Substitutions in an antibody Fv facing the mRNA interferase MqsR from Burkholderiaceae

Target, mRNA interferase MqsR (the sequence may be one domain of it): MEKRTPHCKLLRIKALIETGKVRLTTSAVVGARQLGFTEREALDVVMSLTDLDFHKSMTTYADHTIWQDVYRPFTVHGDVYLKLTVIDGVLIVSFKER

Starting antibody Fv, heavy chain (HC) and light chain (LC): VH: QVQLQESGPGLVKPSETLSLTCTVSGGSILRPSSLWGWIRQPPGKGLEWIGSIYFSGSTYYNPSLKSRVTISVDTSKNQFSLKMNSMTAADTAVYYCARLAKFAQNFLTGLISLVFVYWGQGTLVTVSS VL: QSALTQPPSVSGAPGQRVAISCTGSSANIGAGVGVHWYQQLPRTAPKLLIYGNSKRLSGVPDRFSGSQSGTSASLVITGLQPEDEADYFCQSSDVSLNAVVFGTGTKVTVL

This is the structural model for those sequences.
């Protein structure tokens, strides 16, 4: 399922990062490294997001009750594709080059 | 690859209006995250930011130029434009268009700076009688 | 208008070290917004070299390094090469003016 509005507000996403309630997937760590980002810099990209960067929200294939917000910001390393999921008050970040 | 190309007259008379266009290829100006800018460089001198525009039409101008500058977007032609009124000899420069990225040095401060990632080749504008 | 101050020129022999200073104020470099550096080869557009004080873009040789302290920043080129002969510009943002500010530019000459 897809929708054109964010499932989670950016204010909440940024607050979860500021309080350390965030995890990067293994693929996010590898993908960020390949683009030239450290893990810290990947989180800084998320902290810099605005609503203009939002692309879509979609459910996971495995569980249609879990929504993922997709953002496509332009960075110094080019365009990136972010999937942001909040599960049990923890932000899960997936990060790759588009 | 995204490419930018400036076009417009190379010669402008004093007091007249400069009109330049930047054509974007290899990518769409319509992307909501698009941030575009104009910069100039007098011959043999430094760079000066003129202004920036979001896809949404929101504009930001150099305070020293704001009274005579307008930046706009033409989405149907994948272009954005610069108009600068009341040109003088001091406005003689190479004019560049660019694609900008937002950057946060320290996200805890919330401060954002702009980085000029892709540049056009530049076009010389001479202001002369 | 506000500009960041750079020396007009610096020079060095191949293999030597050159440093380019970039001096601003508490409203720009001193605010910690980050300093970015551009290389401009003759009759070409500037090209982003370093962003966020010290971060090199992919493909930029590690002989280029940047730093920031207080209201100033520095670009250092070690092991100077003939192809490094260019103009170099620093750039930041000024939070008091809500504006982008560029440095005055430095010509690097390889002897």
């Amino acid at each position: 399922m897809e929708k054109r509005t964010p499932h989670c507000k950016l204010l909440r996403i940024k607050a979860l990062i500021e309080t350390g309630k965030v995890r990067l997937t293994t693929s996010a760590v590898v993908g960020a490294r390949q683009l030239g980002f450290t893990e810290r810099e990947a989180l800084d990209v998320v902290m810099s997001l605005t609503d203009l960067d939002f692309h879509k929200s979609m459910t996971t294939y495995a569980d249609h009750t879990i929504w993922q917000d997709v953002y496509r910001p332009f960075t110094v390393h080019g365009d990136v594709y972010l999937k942001l999921t909040v599960i049990d008050g923890v932000l899960i970040v997936s990060f790759k080059e588009r | 690859q995204v490419q930018l190309q400036e076009s417009g007259p190379g010669l402008v008379k004093p007091s007249e209006t400069l009109s330049l266009t930047c054509t974007v290829s290899g990518g769409s100006i319509l992307r909501p995250s698009s941030l575009w800018g104009w910069i100039r460089q007098p011959p043999g001198k430094g760079l000066e930011w003129i202004g920036s525009i979001y896809f949404s039409g929101s504009t930001y101008y150099n305070p020293s130029l704001k009274s005579r500058v307008t930046i706009s977007v033409d989405t149907s032609k994948n272009q954005f434009s610069l108009k600068m009124n009341s040109m003088t000899a001091a406005d003689t420069a190479v004019y560049y268009c660019a694609r900008l990225a937002k950057f946060a040095q320290n996200f805890l401060t919330g401060l954002i700076s702009l980085v000029f990632v892709y540049w056009g080749q530049g076009t010389l504008v001479t202001v002369s009688s | 208008q506000s500009a960041l101050t750079q020396p007009p020129s610096v020079s060095g022999a191949p293999g030597q070290r050159v440093a380019i200073s970039c001096t601003g104020s508490s409203a720009n470099i001193g605010a910690g917004v980050g300093v970015h550096w551009y290389q401009q080869l003759p009759r070409t557009a500037p090209k982003l070299l370093i962003y966020g004080n010290s971060k090199r873009l992919s493909g930029v040789p590690d002989r280029f390094s940047g730093s920031q302290s207080g209201t100033s920043a520095s670009l250092v080129i070690t092991g100077l090469q003939p192809e490094d002969e260019a103009d170099y510009f620093c750039q930041s943002s000024d939070v008091s003016l809500n504006a982008v500010v560029f440095g005055t530019g430095t010509k690097v000459t390889v002897l």

Nothing here was measured at the bench: the structures and the effects of every substitution are computed. Residues are numbered sequentially along each chain as shown.

The first mutant carries HC K102E, in CDR-H3. In the starting design, which is the first parent sequence, HC Lys102 hydrogen-bonds to target Thr50 and forms a salt bridge with target Asp53. Computed binding goes down with glutamate here, so the parent sequence stays as it was. The model gives no reliable placement for the mutant, so its new contacts cannot be read. Charge offers a likely reason: glutamate is negative, like Asp53, and cannot replace lysine's salt bridge.

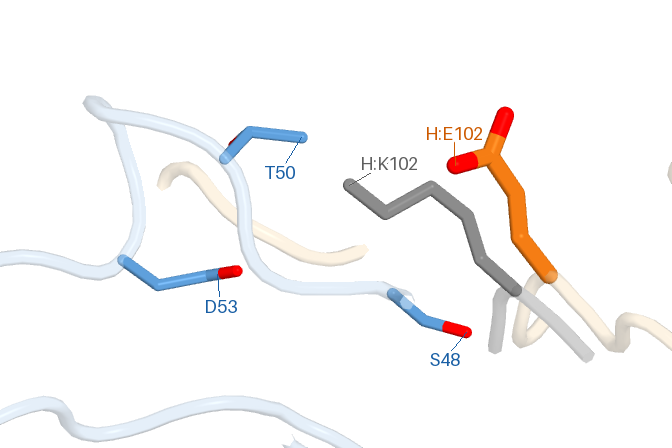
Close-up of HC K102E, with the old side chain in gray, the new one in orange, and target residues Ser48, Thr50 and Asp53 in blue. These views use one predicted model apiece and draw its polar contacts as dashes; a bond that most other predictions lack is treated as absent in the text.

The second mutant combines HC Y54K + Y118D. HC Tyr54, in CDR-H2, lies against target Leu52, and HC Tyr118, near the end of CDR-H3, lies against target Phe74. Together the two substitutions send computed binding down, and neither is kept. Again the modelled pose is too uncertain to show what the new side chains touch. Both changes put a charge where an aromatic ring had met a hydrophobic target residue, which probably suits those spots poorly, but this pair cannot say which substitution matters more.

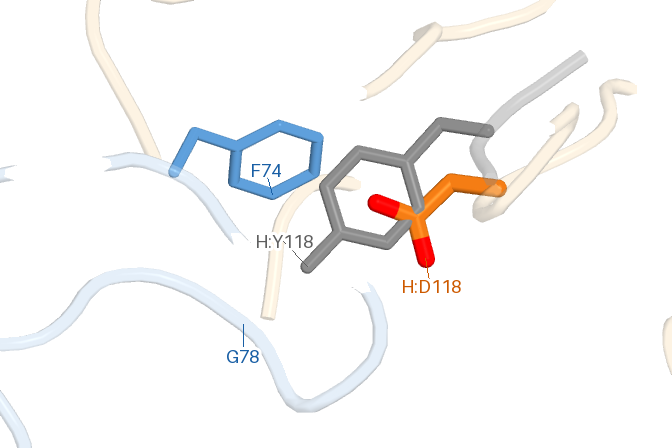
Close-up of HC Y118D with target residues Phe74 and Gly78.

HC Y118G is tried by itself in the next mutant. The parent sequence still has Tyr118 resting on target Phe74. With glycine in its place, computed binding goes down, and tyrosine remains. No dependable pose comes with this result. Since glycine has no side chain, the likely loss is the aromatic contact with Phe74, and here no second substitution clouds the comparison.

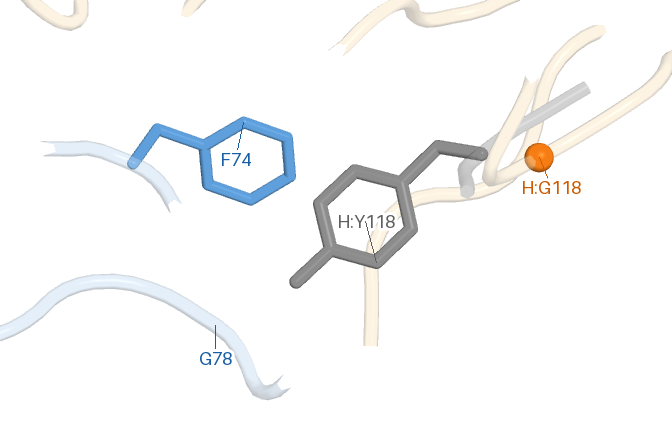
Close-up of HC Y118G with target residues Phe74 and Gly78.

Next comes HC F107H, in the middle of CDR-H3. Phe107 packs against target Ile17, Arg40 and Met47, on the helical part of the target's surface. Computed binding goes up, and His107 becomes part of the parent sequence. The histidine keeps the contact with Met47 and gains a hydrogen bond to target Asp44, while Ile17 and Arg40 are no longer touched. Nearby, HC Ala104 now meets Met47, and HC Lys102 packs on Thr50 instead of hydrogen-bonding to it. A polar ring beside an acidic residue is a plausible reason for the gain.

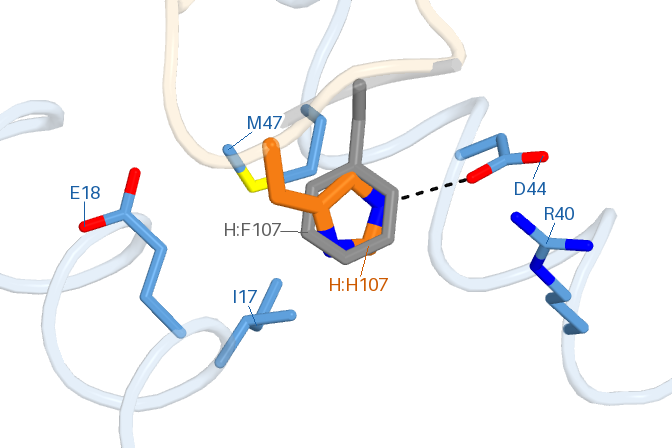
Close-up of HC F107H with target residues Ile17, Glu18, Arg40, Asp44 and Met47.

The following mutant has HC A104Y + H107F. In the parent sequence, Ala104 sits against target Met47 and Ser48, and His107 holds its hydrogen bond to Asp44 and its contact with Met47. This time computed binding goes down sharply, and both parent residues stay. Tyr104 touches only Ser48. Phe107 packs on Asp44, Met47 and Ser48, without the hydrogen bond, and Lys102 loses its packing on Thr50. H107F alone would simply restore the starting design, which already sits below the parent sequence, so the size of this drop hints that the bulky Tyr104 adds a cost of its own.

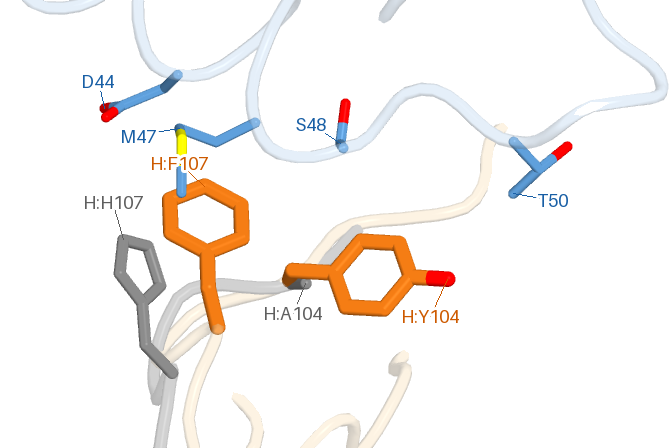
HC H107F and A104Y, with the old binder laid onto the new pose, beside target residues Asp44, Met47, Ser48 and Thr50.

HC Y54P + Y118F returns to two positions seen earlier. Tyr54 still rests on target Leu52, and Tyr118 on target Phe74. The pair takes computed binding down, so both tyrosines remain. Phe118 keeps its contact with Phe74, but Pro54 only grazes Leu52. Elsewhere, HC Arg31 loses a hydrogen bond to the backbone of Arg72, HC Ser33 exchanges its packing on Leu52 for such a bond, and LC Leu48 leaves Val76. The smaller reach of proline may contribute, though the two substitutions are not separated.

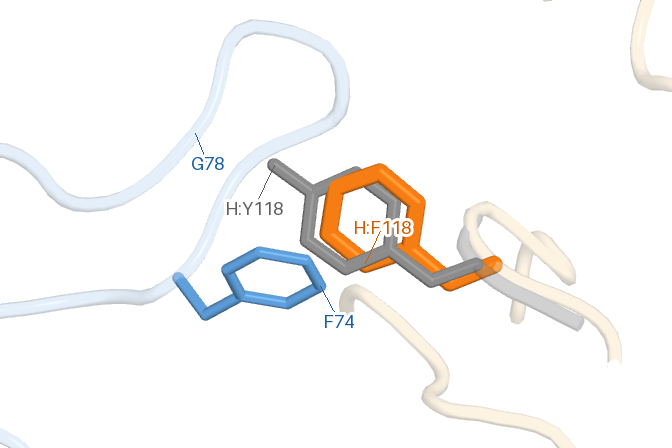
Close-up of HC Y118F with target residues Phe74 and Gly78.

In the next mutant, HC L100E + H107F, both substitutions fall in CDR-H3. Leu100 makes only slight contact with target Phe74, while His107 bonds to Asp44 and packs on Met47. Computed binding again goes down, and the parent sequence is unchanged. Glu100 touches Phe74 as lightly as leucine did. Phe107 packs on Glu18 and Met47 but has no hydrogen bond to Asp44. That lost polar contact is a reasonable explanation, since H107F alone leads back to the weaker starting design; what Glu100 adds is unclear.

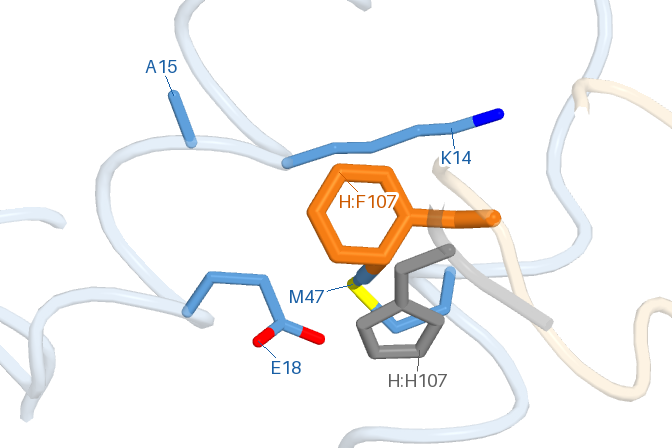
HC H107F, with the old binder laid onto the new pose, beside target residues Lys14, Ala15, Glu18 and Met47.

HC R31E + T109V joins a change in CDR-H1 to one in CDR-H3. Arg31 has mixed surroundings: it packs on target Arg72, hydrogen-bonds to that residue's backbone and pairs with target Asp79, yet its positive charge also lies close to Arg72's. Thr109 has no steady contact with the target. For this pair computed binding goes up, and both substitutions enter the parent sequence. Glu31 forms salt bridges with Arg72 and Arg98, and Val109 packs on Met47. Replacing a like charge with an opposite one probably helps, but the valine arrived at the same time and may share the credit.

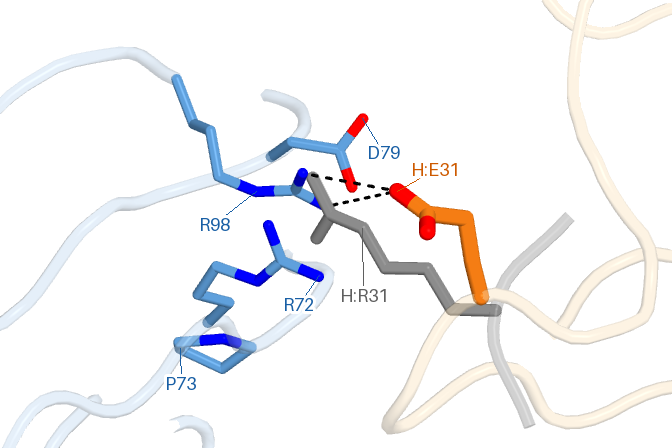
Close-up of HC R31E with target residues Arg72, Pro73, Asp79 and Arg98.

The next mutant changes both chains: HC F103Y + LC K55S. Phe103, in CDR-H3, makes marginal contact with target Ser48. Lys55, in CDR-L2, packs on target Glu41 and forms a salt bridge with it. The result is that computed binding goes up, and both changes are carried forward. Tyr103 lies at the edge of Asp44 and Ser48. Ser55 still packs on Glu41, now with a hydrogen bond in place of the salt bridge. Val109 also reaches Lys14, while HC Ile112 leaves Ser48 and LC Tyr51 loses its hydrogen bond to His77. These contacts do not clearly explain the gain, and neither substitution can be credited alone.

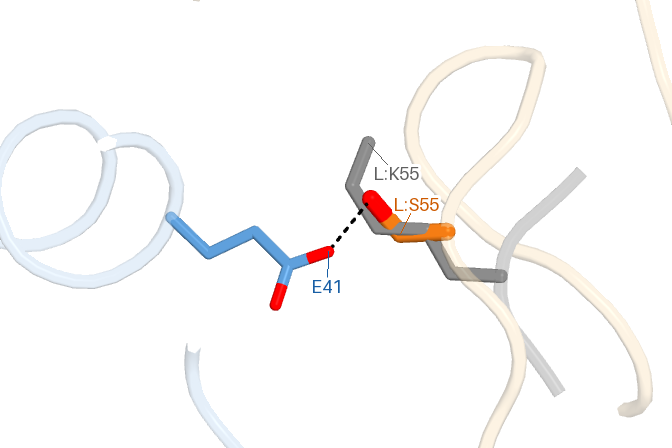
Close-up of LC K55S with target residue Glu41.

HC A101L is a single substitution in CDR-H3. Ala101 packs on target Phe74 and Thr75, in a loop. Leucine makes computed binding go down sharply, and alanine is retained. Leu101 actually gains a contact, touching Val76 as well as Phe74 and Thr75. Its neighbors fare differently: Lys102 loses the salt bridge with Asp53 and its packing on Ser48, and Ala104 exchanges its packing on Met47 for a backbone hydrogen bond to Ser48. The larger side chain probably disturbs how the rest of the loop sits.

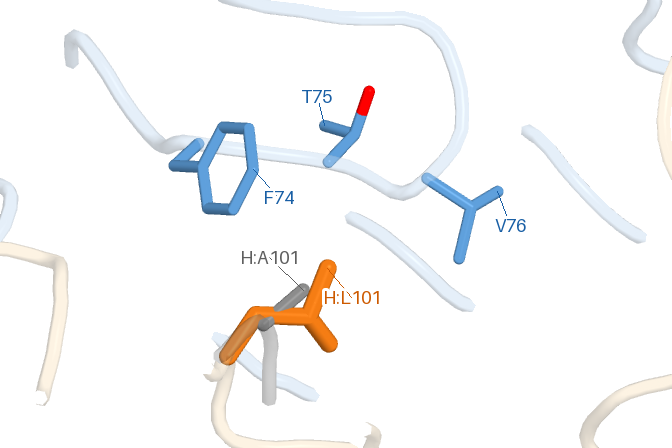
Close-up of HC A101L with target residues Phe74, Thr75 and Val76.

HC S33I + L100R follows. Ser33, in CDR-H1, packs on target Leu52, and Leu100 grazes Phe74. There is a sharp fall in computed binding, and neither substitution is adopted. The modelled pose is too unsure to reveal new contacts. Isoleucine is much bulkier than serine and arginine brings a positive charge, so either could be at fault; the mutant does not tell them apart.

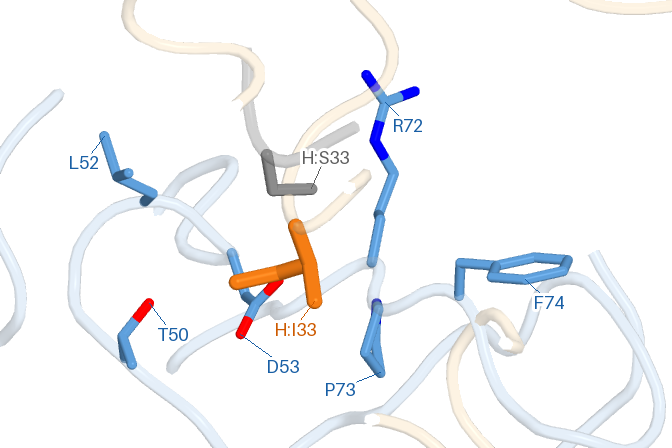
HC S33I, with the mutant laid onto the earlier design's pose, beside target residues Thr50, Leu52, Asp53, Arg72, Pro73 and Phe74.

In HC S34D + S56G, one change is in CDR-H1 and the other in CDR-H2. Neither serine has a steady contact with the target. Computed binding stays about level, and the parent sequence keeps both serines. Asp34 and Gly56 make no steady contact either, which fits the small effect. The one shift noted is that HC Arg99 now lies near target Arg98, a residue of like charge.

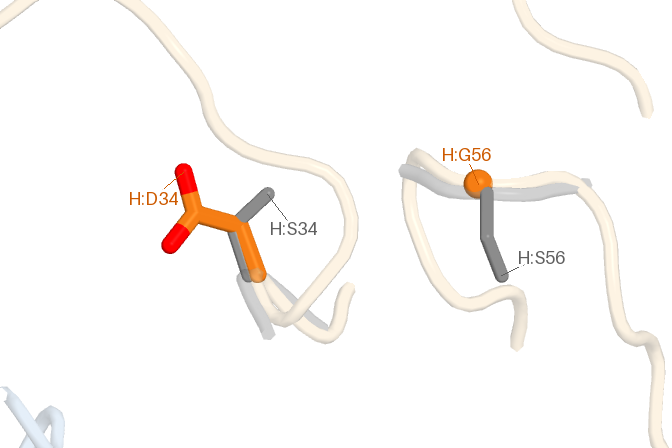
Close-up of HC S34D and S56G; no target residue is close enough to be drawn.

HC S33A + V115I tests two modest changes. Ser33 packs on target Leu52, and Val115, in CDR-H3, packs on target Val76. Computed binding barely moves, and the parent residues stay. Ala33 touches Leu52 and Asp53, while Ile115 keeps the contact with Val76. Alanine is small like serine, and isoleucine is hydrophobic like valine, so a near-neutral result is understandable.

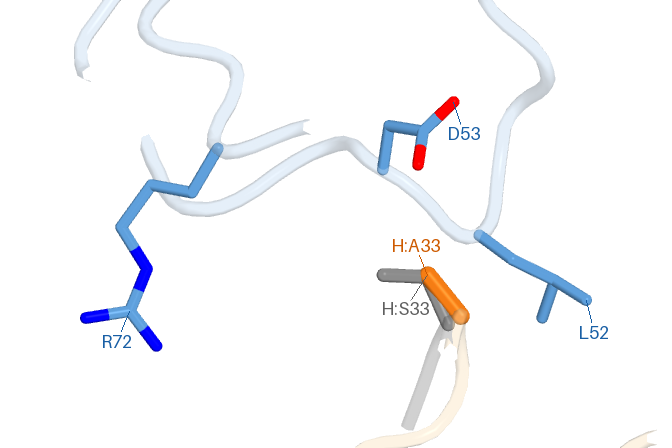
Close-up of HC S33A with target residues Leu52, Asp53 and Arg72.

HC A104L + V109T alters two more CDR-H3 positions. Ala104 packs on target Met47 and Ser48, and Val109 on target Lys14 and Glu18. With both replaced, computed binding goes down sharply, and the parent sequence holds. Leu104 touches the same two residues as alanine, but Thr109 has no steady contact. Tyr54 also leaves Leu52, and Lys102 stops packing on Ser48 and Thr50, even though LC Tyr51 regains His77. The lost valine contact may contribute, as threonine is more polar, but the pair leaves the shares unsettled.

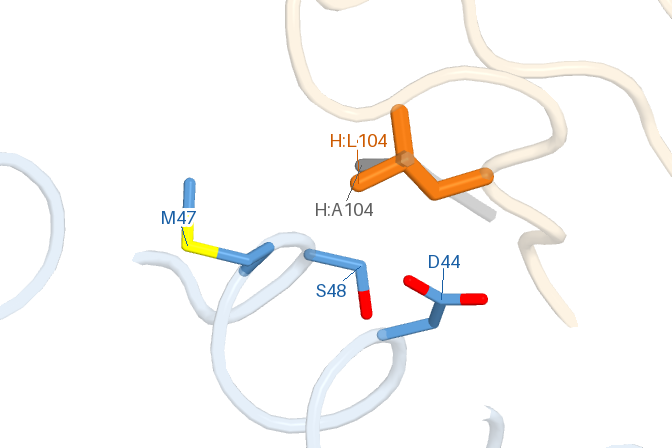
Close-up of HC A104L with target residues Asp44, Met47 and Ser48.

HC A101Y puts an aromatic residue where Ala101 packs on target Phe74 and Thr75. Computed binding goes down sharply, and alanine stays. Tyr101 packs on Phe74, Thr75 and Val76 and hydrogen-bonds to Ser48, and HC Tyr103 gains a hydrogen bond to Asp44. Yet Lys102 loses its salt bridge with Asp53 and its packing on Ser48 and Thr50. As with leucine, size is the likely problem: new contacts at position 101 come with the loss of Lys102's.

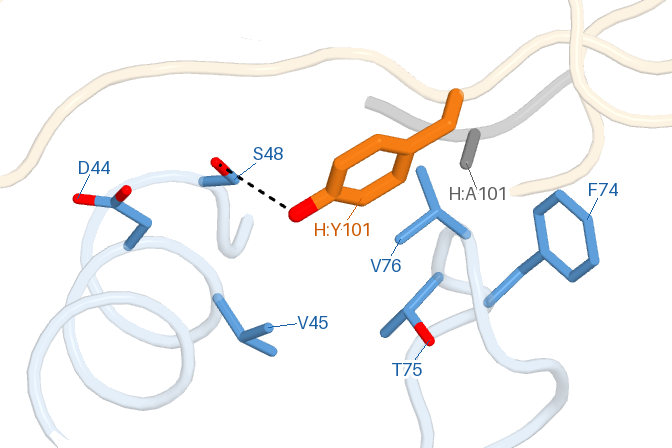
Close-up of HC A101Y with target residues Asp44, Val45, Ser48, Phe74, Thr75 and Val76.

The best design overall is therefore the parent sequence that has stood since F103Y + LC K55S was adopted. It carries HC R31E + F103Y + F107H + T109V and LC K55S, and its computed binding is far above that of the starting design.

Final antibody Fv, HC and LC: VH: QVQLQESGPGLVKPSETLSLTCTVSGGSILEPSSLWGWIRQPPGKGLEWIGSIYFSGSTYYNPSLKSRVTISVDTSKNQFSLKMNSMTAADTAVYYCARLAKYAQNHLVGLISLVFVYWGQGTLVTVSS VL: QSALTQPPSVSGAPGQRVAISCTGSSANIGAGVGVHWYQQLPRTAPKLLIYGNSSRLSGVPDRFSGSQSGTSASLVITGLQPEDEADYFCQSSDVSLNAVVFGTGTKVTVL

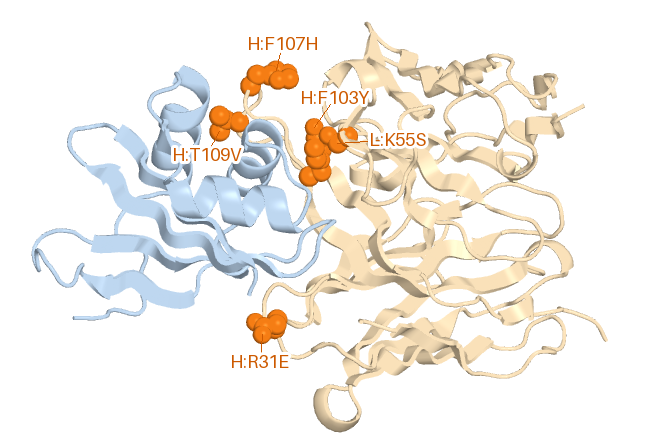
The whole final complex, with the target in pale blue, the binder in pale orange, and the side chains that differ from the start as orange spheres.

What do the predictions favor against this target? Near Asp53, they favor a positive side chain: Lys102 does poorly as glutamate, and its salt bridge disappears in both mutants that enlarge residue 101. Near Arg72 and Arg98, they favor a negative one, Glu31, although it was tested only alongside T109V.

Phe74 calls for an aromatic partner at HC 118. Glycine alone lowers computed binding there; phenylalanine keeps the contact but was tried only with Y54P. HC 101 should stay small, since leucine and tyrosine both cost a great deal. Alanine also looks best at HC 104, though its larger replacements always came with another change. At HC 33, small residues seem safe and isoleucine doubtful. Tyr54 on Leu52 is worth keeping, with the same caution about paired changes.

Along the helical surface, histidine at HC 107 is favored over phenylalanine. Its hydrogen bond to Asp44 is not among the final model's contacts, however; there the neighboring Asn106 bonds to Arg40 and, through its backbone, to Asp44. Val109 supplies packing on Lys14 and Glu18, and LC Ser55 serves well enough beside Glu41. Around Val76, hydrophobic residues such as HC Val115 fit, and isoleucine is tolerated.

The things to avoid are a negative charge facing Asp53, bulk at HC 101, and the loss of the aromatic ring at HC 118. A new contact is not a gain in itself if it costs the neighbors theirs. Whether any of these antibodies truly binds MqsR remains unknown.